A phenylalanine on a surface loop of the target, the probable Fe(2+)-trafficking protein, sits among side chains from both chains of an antibody Fv. The site around it includes the neighbouring backbone, several helical stretches and a patch bearing two arginines.

Target sequence: MQRIIFCEYEQRDTEGLDFVPYPGELGQKIFACIGKVGWAAWLVHQTMLINENRLSPRNPSHRAFLEEELNKFLFERRVAKPEGYIEPDA

Starting binder: VH: QVELVQSGAEVKKPGESLKISCKGSGYGFEEAYVGWVRQAPGKGLEWMGIISMEYGDTRYSPSFQGQVTISADKSISTAYLQWSSLKASDTAMYYCATVDYITRAFGYWGQGTLVTVSS VL: DIALTQPASVSGSPGQSITISCTGTSSDIGIYSSLSWYQQHPGKAPKLMIYDFTNRPSGVSNRFSGSKSGNTASLTISGLQAEDEADYYCSSGNKLTMTFVFGGGTKLTVL

Computed backbone of the complex, before any changes:
């Protein structure tokens, strides 16, 4: 039985994560609000950021940068809806 | 920078219960993820499961699901590995290790707890 | 759930370079995986040598390097020294599920 959540990144109901993937209150927010597809998209983006900016994941300021980018990517962006999709009435 | 100290060696008989501990210290440990790894005598490493120290949620390897219980007491920075009924095949060295949420690697390791189960 | 395949043993002479392979599926060695290498001397806890395929933590000699080609990750030790004699394990961490698997281990003998 899959856990279904409304994914803030995808703007649709989808399968949620099986485990809290990040510490703190942000981790709880991700677990409640981000589906597997959205999280997977962030992980690809995170790898790109690390490689393009030559970040060290153990460097505190680099980790803070990655956290800021995580918030922008997952919560300040919307995924384009599939063609023909109709928003449910509120 | 993180240090993990495990409880001492155990000698047990089949059917007995056991709970071993892994106490962490150092910056950021309260938000750490802790994994448990088994190594039978002369054998390789096997991942058993992982726990979030902050929230207590767990994930088990399929080989160990239902065989052991992983738990944590955040207030004393301690993770636990527990058996309700030991078998001779549980004889092994048991390590705890931190798991980094960015790199997903076992960064800092405890010294190990040797568990011997014999009749 | 799927074991990573390593050779049971490798050997080399002081000063040589050696390579230890770790072969898995595309999901074990893919974009959602983080592959790491561990060194274990007899009676000691494992030590992280390489994370995320190629990255070396501070304090680990630059004689150790990691690489990836297809579904095979490799650990290369250059300038082999007697103290490199140990067991070496690869491990794949699934970034999406927070699950892990270890390879079977490779005994390195320095002759």
């Amino acid at each position: 039985m899959q856990r279904i959540i409304f994914c803030e990144y995808e703007q649709r109901d989808t399968e949620g994560l099986d485990f809290v993937p990040y510490p703190g209150e942000l981790g709880q927010k991700i677990f409640a609000c981000i589906g597997k597809v959205g999280w997977a998209a962030w992980l690809v983006h995170q790898t790109m950021l690390i490689n393009e900016n030559r970040l060290s994941p153990r460097n505190p300021s680099h980790r803070a940068f990655l956290e800021e980018e995580l918030n922008k990517f997952l919560f300040e962006r919307r995924v384009a809806k599939p063609e023909g999709y109709i928003e449910p009435d509120a | 920078q993180v240090e993990l100290v495990q409880s001492g060696a155990e000698v047990k008989k089949p059917g007995e219960s056991l709970k071993i501990s892994c106490k962490g210290s150092g910056y950021g440990f309260e938000e750490a993820y802790v994994g448990w790894v088994r190594q039978a005598p002369g054998k390789g490493l096997e991942w058993m499961g992982i726990i979030s120290m902050e929230y207590g949620d767990t994930r088990y390897s399929p080989s160990f699901q239902g065989q052991v219980t992983i738990s944590a007491d955040k207030s004393i920075s301690t993770a636990y590995l527990q058996w309700s009924s030991l078998k001779a095949s549980d004889t092994a060295m048991y390590y705890c290790a931190t798991v980094d949420y960015i790199t997903r690697a076992f960064g800092y390791w405890g010294q190990g707890t040797l568990v011997t189960v014999s009749s | 759930d799927i074991a990573l395949t390593q050779p049971a043993s490798v050997s080399g002479s002081p000063g040589q370079s050696i390579t230890i392979s770790c072969t898995g599926t595309s999901s074990d060695i893919g974009i959602y995986s983080s592959l790491s290498w561990y060194q274990q001397h007899p009676g000691k806890a494992p030590k992280l040598m390489i994370y995320d395929f190629t990255n070396r933590p501070s304090g680990v000699s630059n004689r150790f390097s990691g690489s990836k080609s297809g579904n095979t990750a490799s650990l290369t030790i250059s300038g082999l020294q007697a103290e490199d004699e140990a067991d070496y394990y690869c491990s794949s961490g699934n970034k999406l599920t927070m699950t892990f698997v270890f390879g079977g281990g490779t005994k390195l003998t320095v002759l």

All structures and binding changes described here are computed predictions, not measurements. Binder residues are marked VH or VL, and numbering runs sequentially along each chain rather than following an antibody scheme. Each trial is compared with the parent sequence, meaning the best design so far.

## Trial 1: VH Y33H

Does the binder attach to the target better after VH Y33H, in CDR-H1?

Result: No, it is predicted to attach less well. The tyrosine rests against target F19 and hydrogen-bonds to the backbone of target V20 and Y22. Histidine, shorter and more polar, only grazes V20, so it may be a poor match for this spot beside a phenyl ring. The tyrosine stays.

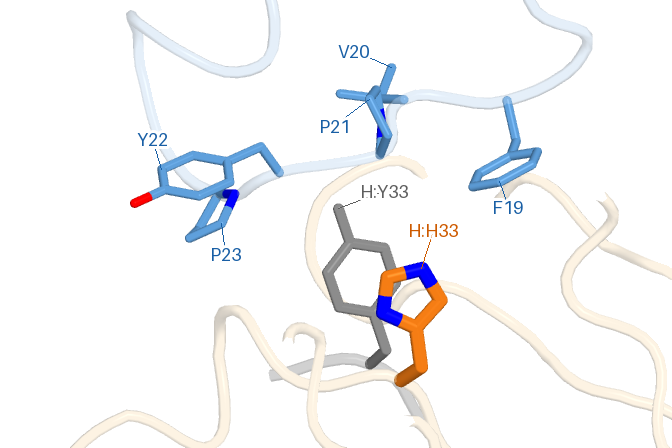
VH Y33H beside target F19, V20 and Y22, with the old side chain gray, the new one orange and target residues blue. Each close-up shows one of several predicted models, with close polar atoms joined by dashes; the description keeps to bonds found in a majority of the models.

## Trial 2: VH Y101V

Does the CDR-H3 variant VH Y101V retain less affinity than the parent sequence?

Result: Yes, its computed affinity is lower. Tyrosine lies across target Y22, P23 and R63 and forms a hydrogen bond with R63, whereas valine reaches only P23. A small branched side chain probably cannot span the distance between the target's loop and helix. The substitution is dropped.

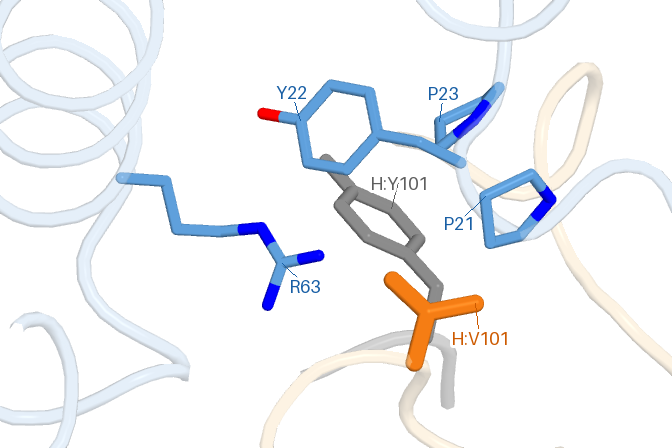
VH Y101V with target P21, Y22, P23 and R63.

## Trial 3: VH Y33M

Suppose you are deciding whether to order VH Y33M. Does it bind better or worse than the parent sequence?

Result: Neither; predicted binding is about the same, and the parent sequence stands. Methionine makes no lasting target contact, while VH Y101 leaves target R63 and picks up P21. Since the tyrosine's backbone hydrogen bonds vanish here without penalty, their loss alone cannot explain the histidine result. The contacts leave that difference unresolved.

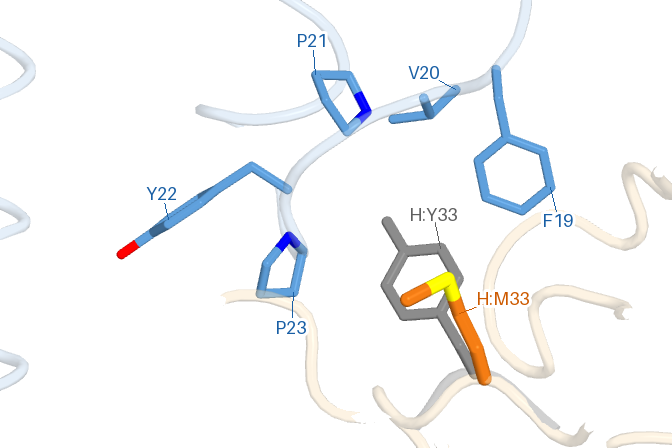
VH Y33M with the target loop from F19 to P23.

## Trial 4: VH G107D

Does VH G107D, in CDR-H3, weaken or strengthen the binder's grip?

Result: It strengthens the modelled grip. Glycine, having no side chain, makes only glancing contact with target R58. Aspartate sets a negative carboxylate against that positive loop residue and forms a salt bridge, the likely source of the gain. VH D107 joins the parent sequence.

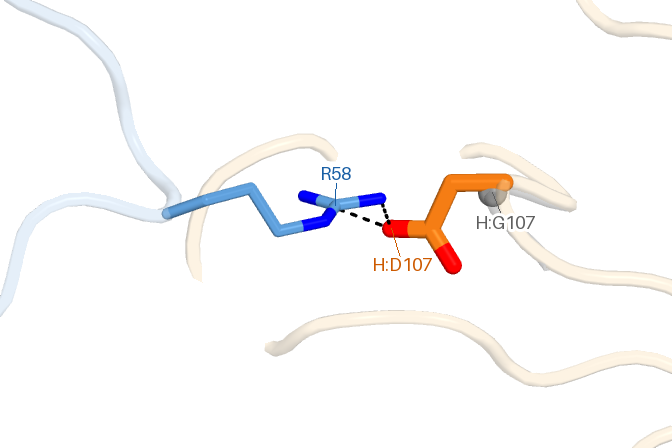
VH G107D with target R58, the old binder laid onto the new pose.

## Trial 5: VH R59S

Could VH R59S, in CDR-H2, cost the binder some of its grip?

Result: No, the predicted grip stays as before. In this parent sequence the arginine merely brushes target D18 and F19, and serine settles against F19. Neither the length nor the charge of arginine seems to matter much here, despite the nearby target aspartate. With nothing gained, VH R59 remains.

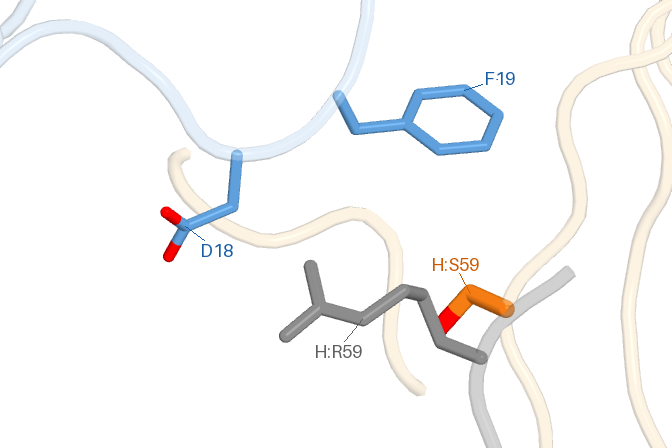
VH R59S with target D18 and F19.

## Trial 6: VH Y101L

Would you label VH Y101L a gain, a loss or neutral for binding?

Result: A predicted loss, so tyrosine is kept. Leucine holds on to target Y22 and P23 but misses R63, and neighbouring VH I102 loses touch with target L66. Taken with the valine trial, this suggests that hydrophobicity is not enough and that the position favors tyrosine's long, flat side chain.

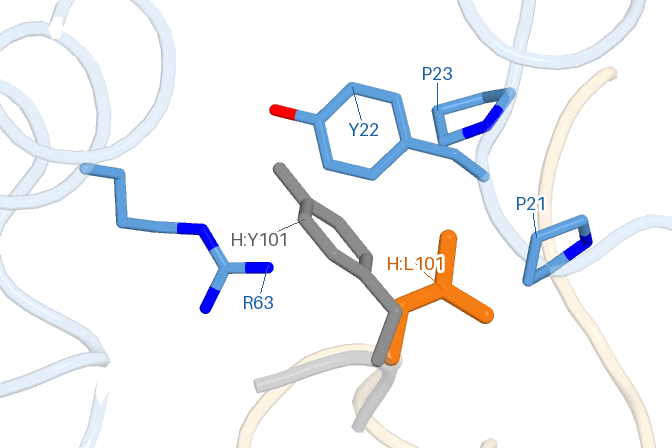
VH Y101L with target P21, Y22, P23 and R63.

## Trial 7: VH E54A/D100M

After VH E54A/D100M, does the binder attach better than before?

Result: No, it is expected to attach less well. In CDR-H2, VH E54 touches target P23 and hydrogen-bonds to the G24 backbone; in CDR-H3, VH D100 forms a salt bridge with target R63. Neither nonpolar replacement keeps a stable contact, and VH Y101 also loses its hydrogen bond to R63. The lost polar links are a plausible cause, but the cost cannot be assigned to either substitution. Both are discarded.

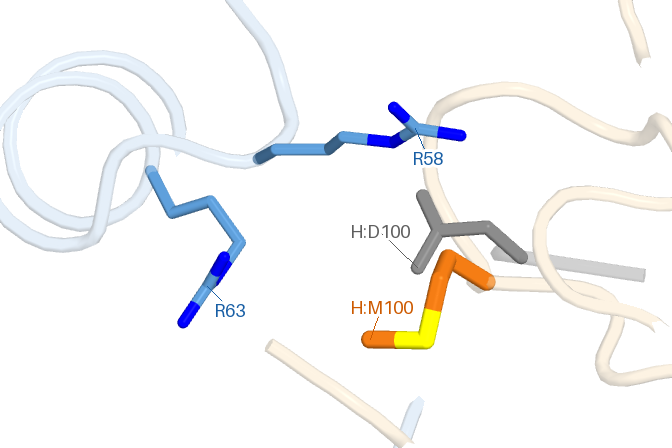
VH D100M with target R58 and R63.

## Trial 8: VL M98T

Does the CDR-L3 variant VL M98T keep less affinity than the parent sequence?

Result: No, it is predicted to hold more, and VL T98 is carried forward. Both side chains lie against target F19, so the contact changes are elsewhere. VH I50 gains contact with target F19, VH D57 with V20, and VL Y32 with L43. Meanwhile VH E54 parts from target P23, VH I102 parts from target P57, and VH Y55 loses a hydrogen bond to the Y22 backbone. The shorter threonine may let the binder seat itself better around F19.

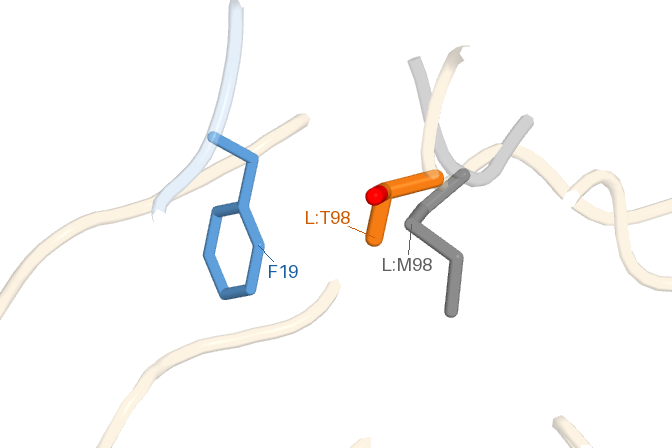
VL M98T with target F19.

## Trial 9: VL Y51R

If you ordered the framework variant VL Y51R, would it bind better or worse?

Result: Neither; computed binding is about the same. Tyrosine leans on target P57 and R58. Arginine keeps only R58, bringing two positive charges close together, while VH D100 gains packing and a salt bridge with that same target residue. Repulsion and attraction may roughly cancel. VL Y51 stays.

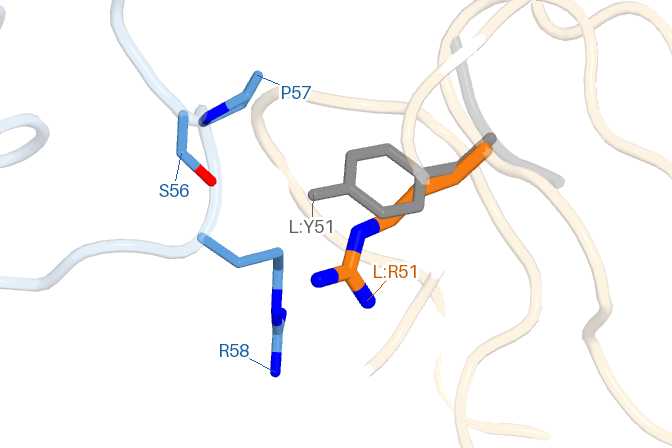
VL Y51R with target S56, P57 and R58.

## Trial 10: VH D57M/VL L96I

Does VH D57M/VL L96I weaken or strengthen the hold on the target?

Result: It strengthens the predicted hold, and both substitutions enter the parent sequence. In CDR-H2, methionine gives up aspartate's hydrogen bond to the target V20 backbone, but keeps contact with F19 and V20 and extends to F31. In CDR-L3, isoleucine retains target K36 and A40 while releasing W39, and VL Y32 gains target V44. A flexible nonpolar side chain plausibly suits the hydrophobic cluster around F19 better than a charge does, though neither substitution is tested alone.

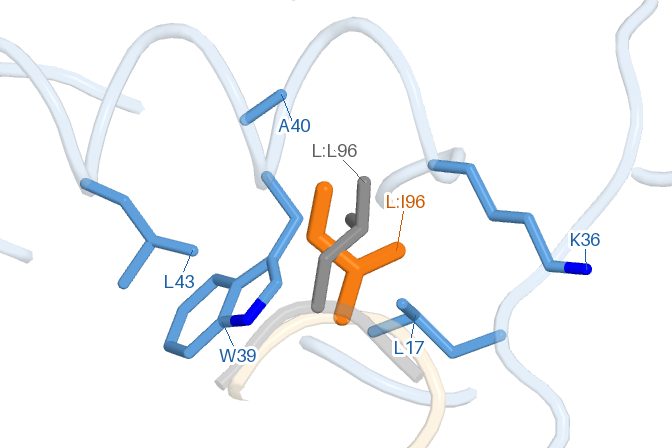
VL L96I with target K36, W39, A40 and L43.

## Trial 11: VH S52Y

Could VH S52Y, in CDR-H2, cost the binder any grip?

Result: No, the modelled grip is much as before. Serine touches target F19; the far larger tyrosine instead meets V20 and P23 and hydrogen-bonds to the G24 backbone. VH Y33 gains packing along the same loop, but VH E31 loses target P23 and VH E54 loses its own bond to G24. The added bulk appears to trade one set of contacts for another, and serine is retained.

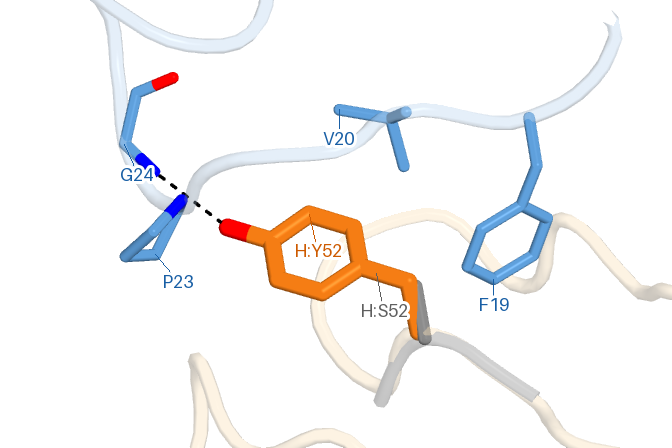
VH S52Y with target F19, V20, P23 and G24.

## Trial 12: VH I50V

Is VH I50V, in CDR-H2, a gain, a loss or neutral?

Result: Neutral, by prediction. Valine is one carbon smaller than isoleucine, yet it still sits against target F19. Either branched hydrophobic side chain seems adequate beside the ring, and the parent sequence is unchanged.

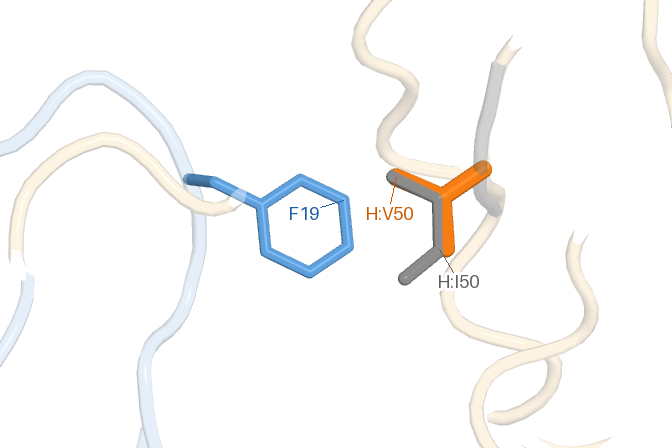
VH I50V with target F19.

## Trial 13: VH Y33W/VL T98I

Does the binder attach better with VH Y33W/VL T98I?

Result: No, its predicted attachment is weaker. Tryptophan touches target F19 and P21 but lacks the hydrogen bonds that tyrosine now makes to the backbone of V20, P21 and Y22. Isoleucine meets F19 as threonine does, and VH R59 loses target D18. Both substitutions add bulk near F19, so crowding is possible, but their effects cannot be separated. Neither is kept.

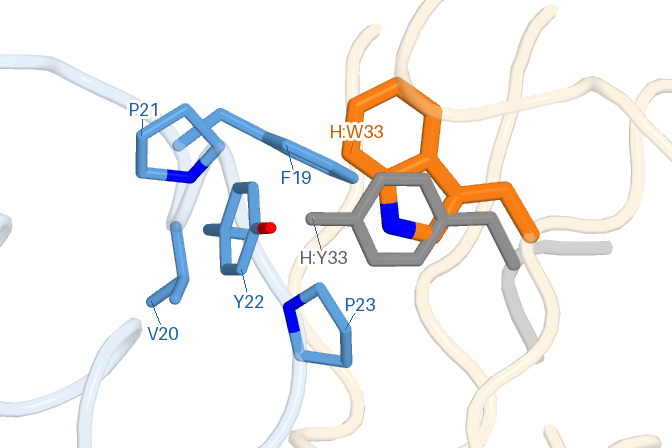
VH Y33W with the target loop from F19 to P23.

## Trial 14: VH D100Q/R104L

Does the CDR-H3 variant VH D100Q/R104L retain less affinity than the parent sequence?

Result: No, its computed affinity is about the same. Glutamine gives up the salt bridge and only skims target P57 and R63, while leucine loses arginine's faint contact with target P21. VH Y101 loses its hydrogen bond to R63, and VH I102 takes over from VL Y51 against target P57. The polar links to R63 therefore look dispensable in this setting. The pair is not adopted.

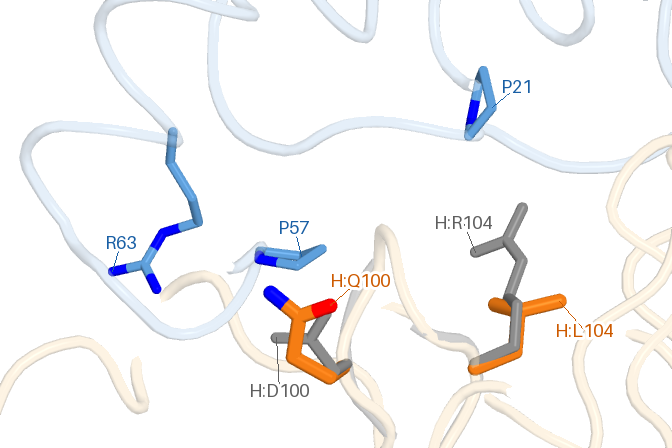
VH D100Q/R104L with target P21, P57 and R63.

## Trial 15: VL P57A

You are considering an order for VL P57A, in CDR-L2. Does it bind better or worse?

Result: Neither; it is expected to bind about equally. The proline is at the fringe of the interface, just within reach of target R58, and alanine has no persistent contact. VH T103 gains contact with R58 without evident benefit, so the proline stays.

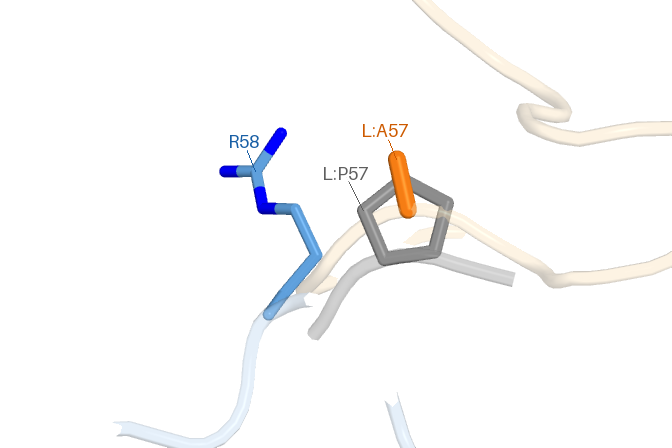
VL P57A with target R58.

## Trial 16: VH I51L

Does VH I51L, in CDR-H2, weaken or strengthen the grip?

Result: Neither; the predicted grip is essentially unchanged. Isoleucine and leucine both scarcely reach target F19, so moving the branch point probably alters little that the target encounters. The parent sequence keeps isoleucine.

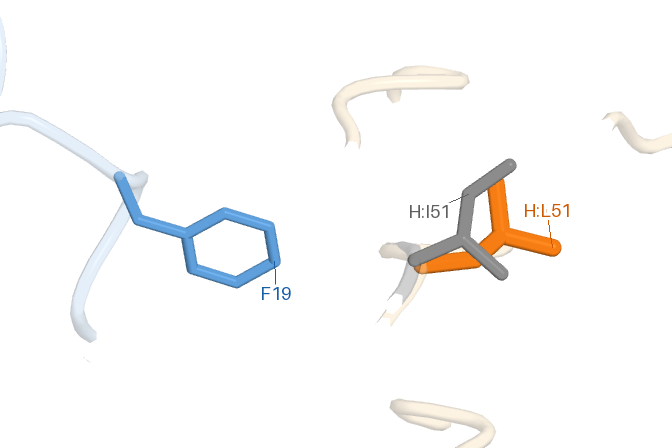
VH I51L with target F19.

## Trial 17: VH M57Q/VL I96L

Could VH M57Q/VL I96L cost the binder some of its grip?

Result: Yes, the predicted grip loosens greatly, and the pair is rejected. Glutamine touches target F19 and V20 and hydrogen-bonds to the V20 backbone, like the earlier aspartate, but loses F31. Leucine keeps target A40 and exchanges K36 for L43. VH R59 also loses target D18, and VL Y32 loses V44. This fits the idea that nonpolar packing toward F31 is worth more than a backbone hydrogen bond, although the two positions again change together.

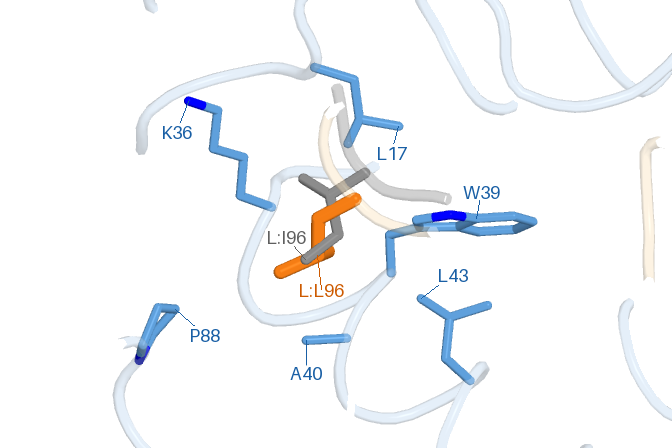
VL I96L with target K36, W39, A40 and L43.

## What the target wants

The best design is the variant from trial 10, which differs from the start by VH D57M/G107D and VL L96I/M98T and is predicted to bind far better.

Final binder: VH: QVELVQSGAEVKKPGESLKISCKGSGYGFEEAYVGWVRQAPGKGLEWMGIISMEYGMTRYSPSFQGQVTISADKSISTAYLQWSSLKASDTAMYYCATVDYITRAFDYWGQGTLVTVSS VL: DIALTQPASVSGSPGQSITISCTGTSSDIGIYSSLSWYQQHPGKAPKLMIYDFTNRPSGVSNRFSGSKSGNTASLTISGLQAEDEADYYCSSGNKITTTFVFGGGTKLTVL

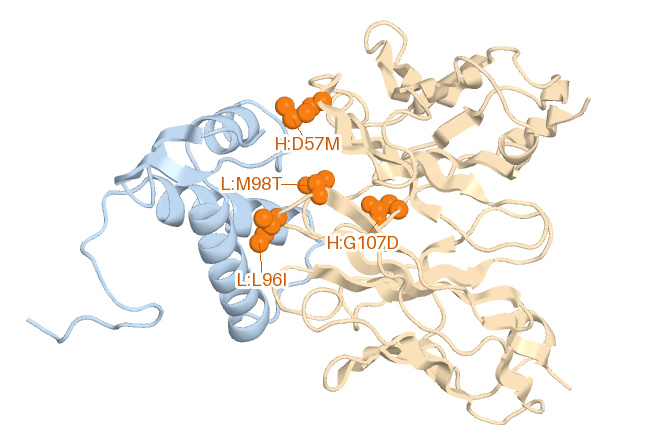
The whole final complex, with the target pale blue, the binder pale orange and side chains that differ from the start as orange spheres.

The predictions favor a binder that surrounds target F19 and follows the adjoining backbone. In the confidently modelled final interface, VH Y33, E54 and Y55 supply hydrogen bonds along target V20 to G24. Beside F19, compact threonine is preferred to methionine at VL 98. The hydrophobic VH M57 and VL I96 are favored as a pair, one reaching target F31 and the other joining VL Y32 and K95 on the helix around target A40.

At the arginine patch, the predictions favor an acidic VH 107 facing target R58 and a tyrosine at VH 101 spanning target Y22, P23 and R63. They argue against valine or leucine at VH 101, histidine at VH 33, and the combinations VH E54A/D100M, VH Y33W/VL T98I and especially VH M57Q/VL I96L. The substitutions tried at VH 50, 51, 52 and 59 and at VL 51 and 57 leave predicted binding about level, even where they create new contacts.